Interviewer: How does a small protein grip a surface where acidic side chains, which favor water, lie among exposed aromatic and aliphatic ones? The target is a ubiquitin-like protease family profile domain-containing protein from Strongyloidea, and the binder has 85 residues.

Target: MCSTPFHGDKDSKVLSYGDIVLYQSDVNTLLPGVWLNDNIISFACEFLMDNASEEVKRQVAVVGAASCELIRYACDETIIREIFTSLNFFDKEKILFILNDREDPTVVGGFHWSLLVLERKIGRFHYYDSMRPAKTAVAKQLVSIITPFLDTKNVTFTIVDCPQQHNSFDCGMYVIEFVRRALKPTNNDPPPAIIDANYIEMERRYWLDIISSLASGSKHQSLIV

Starting minibinder: MISEEEFERELQALLRRIKTPSKLEKVRRVMLFVDSSQGLDQVDPEEARRSGRPVLSPEAQAESHQAKQALAIKAIRLIAAQPDN

Here is the predicted structure of the unmutated complex.
């Protein structure tokens, strides 16, 4: 009866960024109180990677949610190896896996976003979940699938004591922050442990401004950022 | 990205090359990946609003689906190329 942020006529394409296309309904998931969708998270990760140092780009790969699902559902050595080769996984030091908590593709679900980080050479998995109790099922499945591709037999899995969300809908924003921190760790100054509501509100606005700015200057896609 | 029509055509061509039950089972698992987005990205708008999940337009849903189809075709080509053991 009352109007909503999306009025339902025709959705507008807002931005094409690499292989990612954002519609207004995607952008609207950045509004306060809304779960981010996978397209926004993918955009943010791609933007962060594009703006990372050349050293970070050589050492870090990000496996998006769709690829993580393909790995889990197909669970086939040849398919997984091709995905890993395309990401230069075997040359990377750190691999970031963007996870959704949907375990079963045939059941409605998938409300929660989290991050699995692999330090490849030492077989160390760190799991970042901004809610407790941590939803480890998807992460642990992925660990068991990935382990045969590692050069070490000493694989570890640790649930990281990380910043915790204070509501049901900010998990995607926490994942983006965990990714940002994993891409540009400072040797001297660890990032603040506290992520409060004001920080999240500022970050949602920041990403809206980035999208708006890129949409205004869309013909500069070939530039190194 | 590939169109729905191109996806179907390519899939049918690949399925003609895939003869063994084990390869067909692998294709079935890849197709679960393609279909899984309907539970996450294509939730009924009323249900999404009630649960707090975002309401996606048909255009945004179709774009997401086509991206998964492109990944799936690459995976199925790899299955077709595997030895039949």
């Amino acid at each position: 009866m009352c109007s909503t942020p999306f009025h339902g006529d025709k959705d507008s394409k807002v931005l094409s960024y690499g292989d990612i296309v954002l519609y207004q309904s995607d952008v609207n998931t950045l509004l306060p109180g809304v779960w981010l969708n996978d397209n926004i998270i993918s955009f943010a990760c791609e933007f962060l990677m594009d703006n990372a140092s050349e050293e970070v780009k050589r050492q870090v790969a990000v496996v998006g949610a769709a690829s993580c699902e393909l790995i889990r559902y197909a669970c086939d050595e040849t398919i997984i190896r091709e995905i890993f080769t395309s990401l230069n996984f075997f040359d990377k030091e750190k691999i970031l896996f963007i996870l959704n908590d949907r375990e079963d593709p045939t059941v409605v679900g998938g409300f929660h976003w989290s991050l699995l980080v692999l330090e490849r050479k030492i077989g160390r998995f760190h799991y970042y979940d901004s809610m407790r109790p941590a939803k480890t099922a998807v992460a642990k499945q992925l660990v068991s699938i990935i382990t045969p591709f590692l050069d070490t037999k000493n694989v570890t899995f640790t649930i990281v004591d990380c910043p915790q969300q204070h509501n049901s809908f900010d998990c995607g924003m926490y994942v983006i922050e965990f990714v940002r921190r994993a891409l540009k760790p400072t040797n001297n100054d660890p990032p603040p442990a506290i992520i409060d509501a004001n920080y999240i509100e500022m970050e949602r606005r920041y990403w809206l401004d980035i999208i708006s700015s890129l949409a205004s200057g869309s013909k500069h896609q070939s530039l190194i950022v | 990205m590939i169109s729905e029509e191109e996806f179907e055509r390519e899939l049918q061509a690949l399925l003609r090359r895939i003869k063994t039950p084990s390869k067909l089972e692998k294709v079935r698992r890849v197709m679960l990946f393609v279909d899984s987005s309907q539970g996450l990205d294509q939730v009924d708008p009323e249900e999404a609003r009630r649960s707090g999940r975002p309401v996606l337009s048909p255009e945004a849903q179709a774009e997401s689906h086509q991206a998964k189809q492109a990944l799936a075709i690459k995976a199925i080509r790899l299955i077709a190329a595997q030895p039949d053991n």

Designer: It has to cover nonpolar patches while leaving charged groups solvated or paired. All structures and outcomes here are computed predictions, untested by experiment.

Interviewer: What does p.Asp41Ser/p.Glu63His do to the binder?

Designer: Loop residue Asp41 has no stable contact, while Glu63 in helix 4 lies against target Val21 and Tyr23. Predicted affinity is lower than for the parent sequence, the best design so far. Histidine keeps both contacts, but binder Lys68 loses its salt bridge to target Glu69, a possible cause.

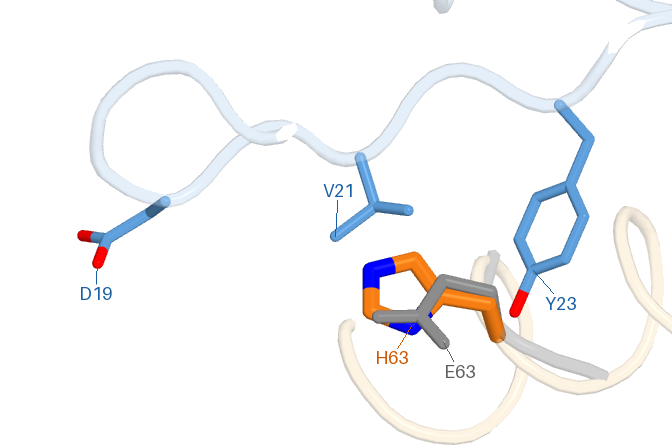
p.Glu63His near target Val21 and Tyr23, with the old side chain gray, the new orange and target residues blue. Here and below, any dashes link polar atoms that lie close in one sampled model; the text counts only contacts that most of the models share.

Interviewer: And p.Gly39Gln/p.Gln82Asn?

Designer: Both are in loops: Gly39 grazes target Gly109, and Gln82 hydrogen-bonds to target Asp76 and Thr78. The predicted loss is large. Gln39 meets target Thr106, but Asn82 only brushes Thr78, probably too short for those bonds.

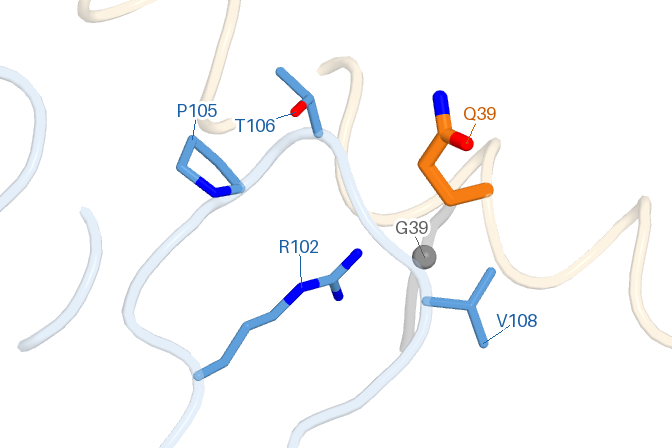
p.Gly39Gln near target Pro105 and Thr106.

Interviewer: What about p.Ser51Tyr/p.Glu59Leu?

Designer: Ser51 in helix 3 skims target Trp35 and Phe111; Glu59 in helix 4 rests on target Tyr23. The pair comes out far behind in the prediction. Tyr51 meets Phe111 and Leu59 keeps Tyr23, while binder Leu78 leaves target Thr78, which hardly explains so much.

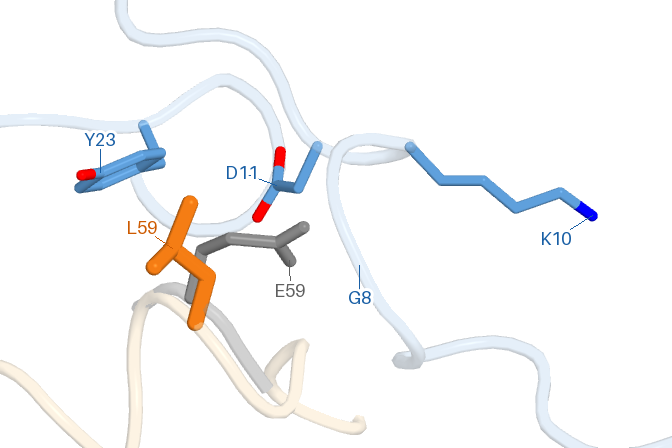
p.Glu59Leu near target Asp11 and Tyr23.

Interviewer: How does p.Arg29Trp/p.Ser64Tyr fare?

Designer: Arg29 in helix 2 hydrogen-bonds to the backbone of target Ala74; Ser64 in helix 4 has no lasting partner. Predicted affinity is much lower. The binder sits differently, with Trp29 on target Pro5 and Tyr64 unengaged, perhaps because an anchor is gone.

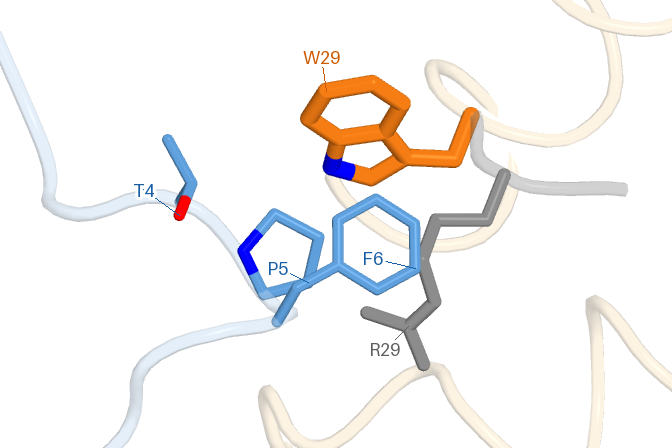
p.Arg29Trp near target Pro5, with the old binder laid onto the new pose.

Interviewer: And p.Leu40Met/p.Glu59Asp?

Designer: Loop residue Leu40 lightly touches target Asn100 and Arg102, and Glu59 contacts target Tyr23. This variant is far less likely to bind, by the model. It has no reliable placement, so contacts cannot say why.

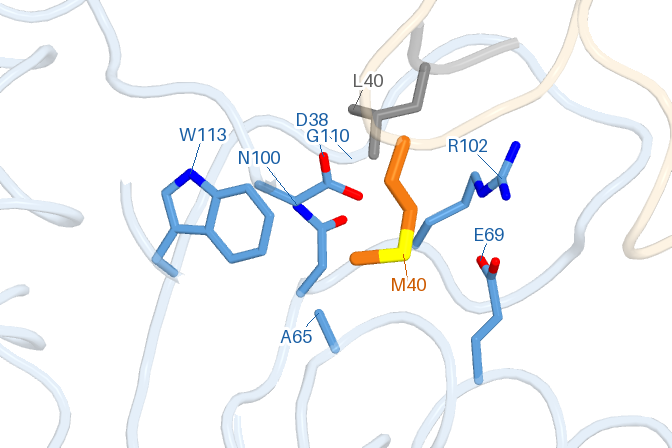
p.Leu40Met near target Asn100 and Arg102.

Interviewer: What happens with p.Pro54Asn/p.Lys68Trp?

Designer: Loop residue Pro54 sits on target Thr29, and Lys68 in helix 4 pairs with target Glu69. A large predicted loss follows, with the binding mode uncertain. A looser loop or the missing charge could contribute.

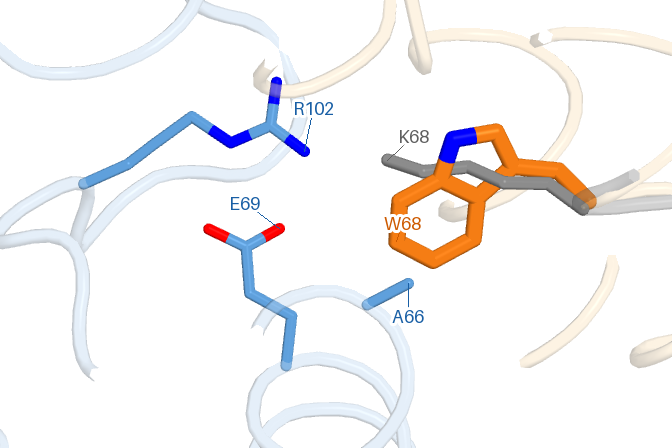
p.Lys68Trp near target Ala66 and Glu69.

Interviewer: And p.Arg29Leu/p.Leu71Ile?

Designer: Arg29 bonds to target Ala74, while Leu71 in helix 4 grazes target Ala66 and Leu70. The pair is predicted to diminish binding sharply. No dependable arrangement emerges; leucine's side chain cannot donate arginine's hydrogen bond, which may matter.

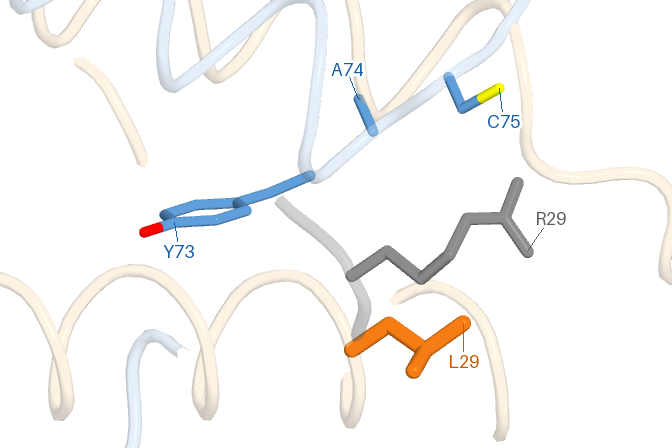
p.Arg29Leu laid onto the earlier pose, near target Tyr73 and Ala74.

Interviewer: What of p.Arg29Ile/p.Ala60Tyr?

Designer: Arg29 holds that same backbone, and Ala60 in helix 4 lies against target Tyr23. Predicted affinity is far lower, and the placement is unresolved. Isoleucine forfeits the bond, and tyrosine may crowd alanine's spot.

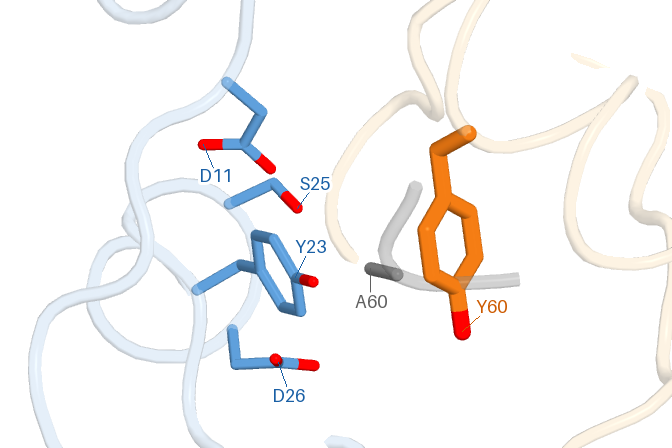
p.Ala60Tyr laid onto the earlier pose, near target Tyr23.

Interviewer: And p.Lys26Val/p.Ala75Ile?

Designer: Lys26 in helix 2 forms a salt bridge with target Asp76; Ala75 in helix 4 touches target Ile79. The prediction puts this far behind, without a trustworthy complex. Lost charge pairing and added bulk are both plausible causes.

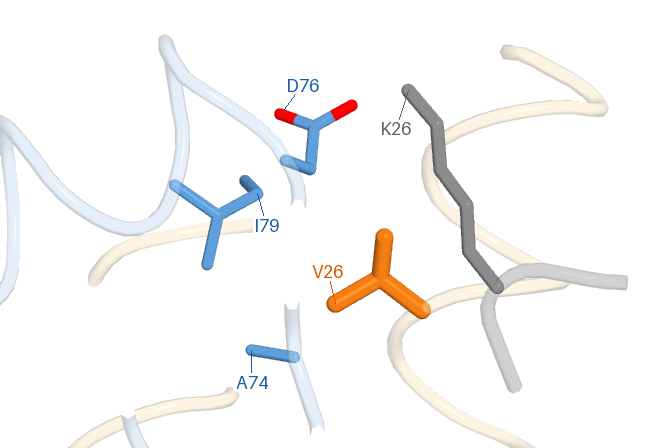
p.Lys26Val near target Asp76 and Ile79.

Interviewer: How about p.Phe33Met/p.Leu71Tyr?

Designer: Phe33 in helix 2 nestles among target Ala66, Glu69, Leu70 and Tyr73, a patch that Leu71 borders. The predicted loss is large, and the binder's position unclear. Methionine may fill the patch less well, or tyrosine may crowd it.

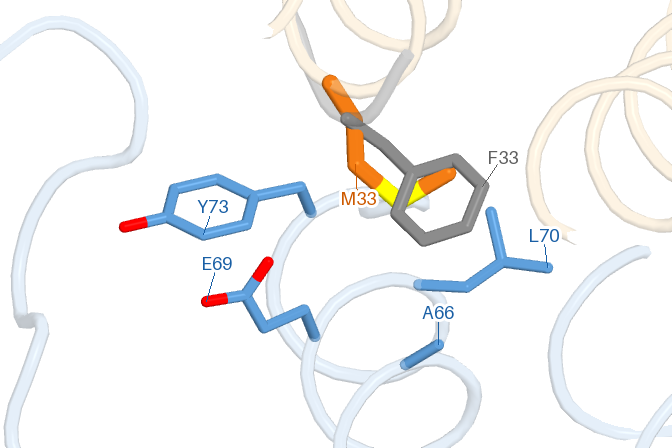
p.Phe33Met near target Ala66, Glu69, Leu70 and Tyr73.

Interviewer: And p.Leu32Ala/p.Arg53Phe?

Designer: Leu32 in helix 2 touches target Pro105; loop residue Arg53 lies on target Phe111 and hydrogen-bonds to the backbone of target Gly109. Predicted affinity is higher, so this becomes the parent sequence. Ala32 keeps Pro105, Phe53 meets target Trp35 and Phe111, and binder Ser57 gains a hydrogen bond to target Ser25. Aromatic packing plausibly helps, though neither substitution is tested alone.

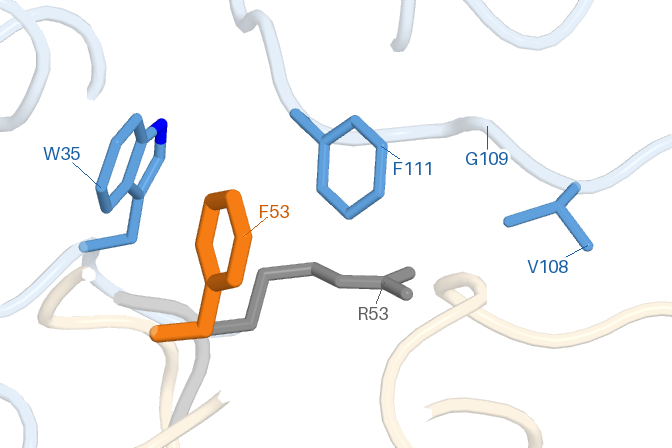
p.Arg53Phe near target Trp35 and Phe111.

Interviewer: What does p.Pro45Ile/p.Glu59Arg do?

Designer: Pro45 in helix 3 has no stable contact, and Glu59 rests on target Tyr23. The variant comes out behind in the prediction. Ile45 stays unengaged, while Arg59 keeps Tyr23 and adds a hydrogen bond to the backbone of target Asp11, so the contacts leave this unexplained.

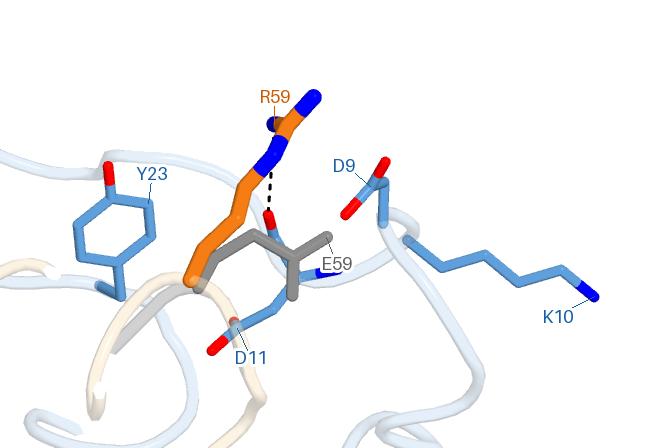
p.Glu59Arg near target Asp11 and Tyr23.

Interviewer: And p.Leu71Glu/p.Ile79Met?

Designer: Leu71 skims target Ala66 and Leu70, and binder Ile79 in helix 4 meets the target's own Ile79. Binding is far less likely, by the model, with no settled placement. A charge beside that nonpolar patch may be costly.

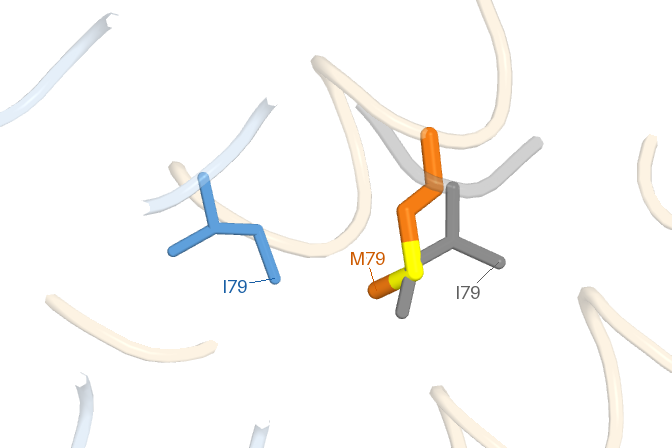
Binder p.Ile79Met near target Ile79.

Interviewer: What about p.Arg29Phe/p.Glu63Met?

Designer: In this parent sequence Arg29 lies along target Tyr73, and Glu63 against target Val21 and Tyr23. Predicted affinity is much lower, and the geometry uncertain. Every replacement of Arg29 has fared badly, suggesting that its long, charged side chain matters, but each comes with another substitution.

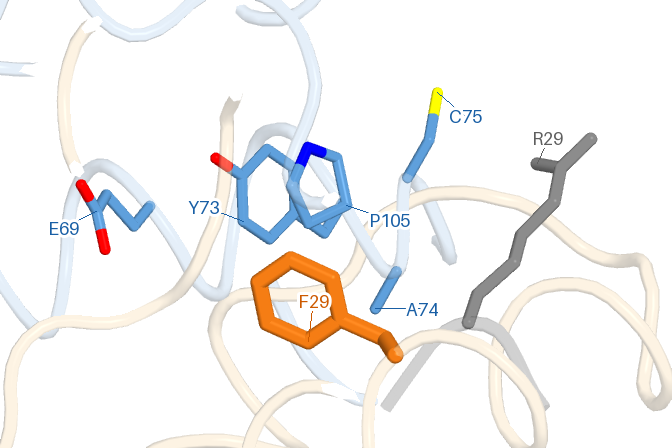
p.Arg29Phe laid onto the earlier pose, near target Tyr73.

Interviewer: And p.Leu56Arg/p.Gln61Ile?

Designer: Loop residue Leu56 touches target Ser25; Gln61 in helix 4 has no lasting partner. The pair is predicted to boost binding and is carried forward. Arg56 forms salt bridges with target Asp26 and Asp38, while Ile61 stays unengaged. Binder Gln38 gains contacts with target Asn100 and Gly110, although Phe53 leaves target Phe111 and Ser57 loses its bonds to target Ser25. Charge pairing is the likeliest reason, but is not isolated.

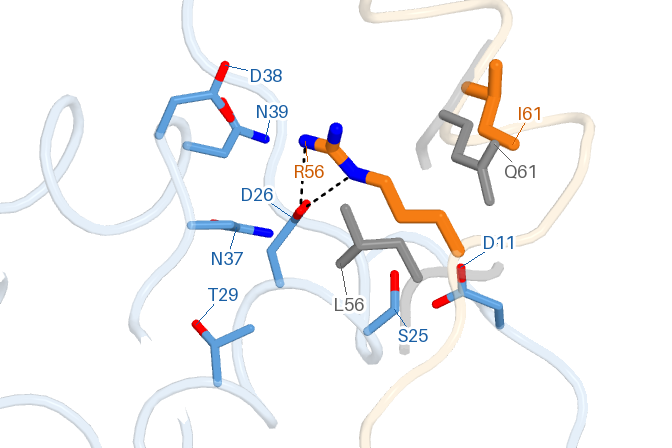
p.Leu56Arg/p.Gln61Ile with target Ser25, Asp26 and Asp38.

Interviewer: How does p.Ser36Ala/p.Lys68Tyr fare?

Designer: Loop residue Ser36 rests on target Pro105, and Lys68 now only grazes target Glu69. The predicted loss is large, with no reliable complex to explain it.

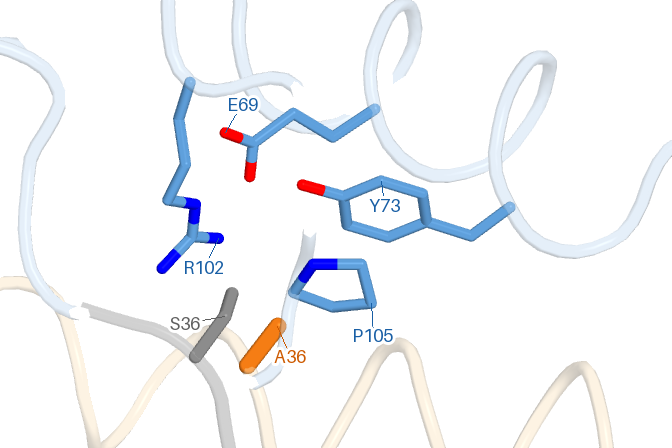
p.Ser36Ala near target Arg102 and Pro105.

Interviewer: And p.Arg49Ile/p.Lys68Tyr?

Designer: Arg49 in helix 3 lacks a stable contact, and Lys68 brushes target Glu69. This falls far behind in the prediction. Ile49 stays unengaged and Tyr68 meets target Ala66. Binder Lys26 and Leu40 gain packing, but Arg29, Val30 and Ser37 lose target Tyr73, Leu70 and Arg102, respectively. Tyrosine may dislodge helix 2, which would fit all the aromatic replacements at 68.

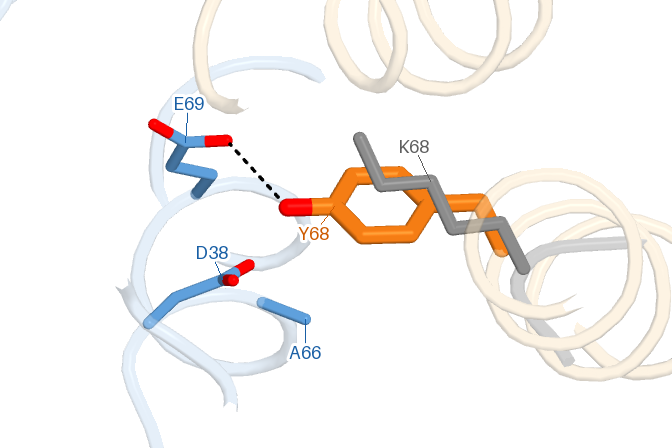
p.Lys68Tyr near target Ala66 and Glu69.

Interviewer: What happens with p.Lys26Ile/p.Pro54Tyr?

Designer: Lys26 pairs with target Asp76, and Pro54 now contacts target Ser25, Asn28, Thr29 and Val34. Predicted affinity is lower. Ile26 merely touches Asp76, and Tyr54 meets target Phe6, Asn28, Leu31 and Val34. Binder Arg29 and Gln82 gain packing, while Gln38 loses target Asn100 and Gly110. The new packing probably cannot repay the lost polar bonds.

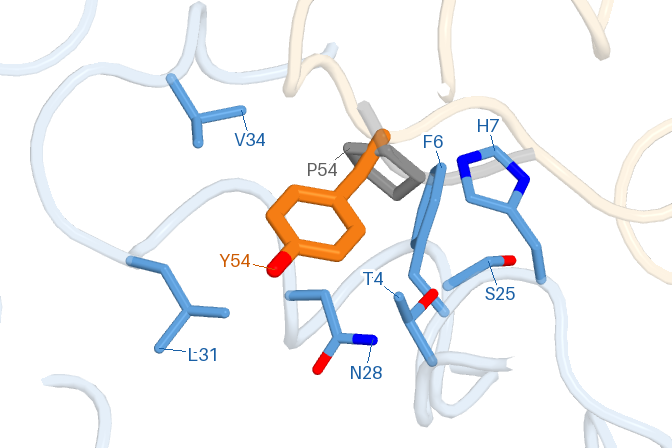
p.Pro54Tyr near target Phe6, Asn28, Leu31 and Val34.

Interviewer: Which design is best overall?

Designer: The one carrying p.Leu32Ala/p.Arg53Phe/p.Leu56Arg/p.Gln61Ile. It comes out far ahead of the start in the prediction, with a confidently modelled interface.

Final sequence: MISEEEFERELQALLRRIKTPSKLEKVRRVMAFVDSSQGLDQVDPEEARRSGFPVRSPEAIAESHQAKQALAIKAIRLIAAQPDN

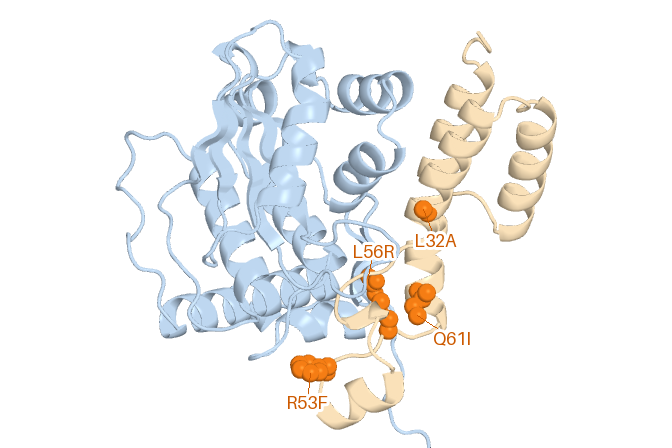
The final complex, with the target pale blue, the binder pale orange and substituted side chains as orange spheres.

Interviewer: So what does this target want?

Designer: The predictions favor positive charges facing its acids: binder Arg56 at target Asp26 and Asp38, and binder Lys26 at target Asp76. They favor aromatic rings at binder position 33, against target Leu70 and Tyr73, and at 53, against target Val34 and Trp35.

They also favor keeping the binder's long hydrogen-bonding Arg29, Gln38 and Gln82, its rigid Pro54, its Glu59, Ala60 and Glu63 around target Tyr23, and its nonpolar Ala75, Leu78 and Ile79 around target Ile79. They disfavor hydrophobic replacements at binder positions 26 and 29, aromatics at 68, and changes to Leu71. Since all substitutions come in pairs, each preference remains an inference.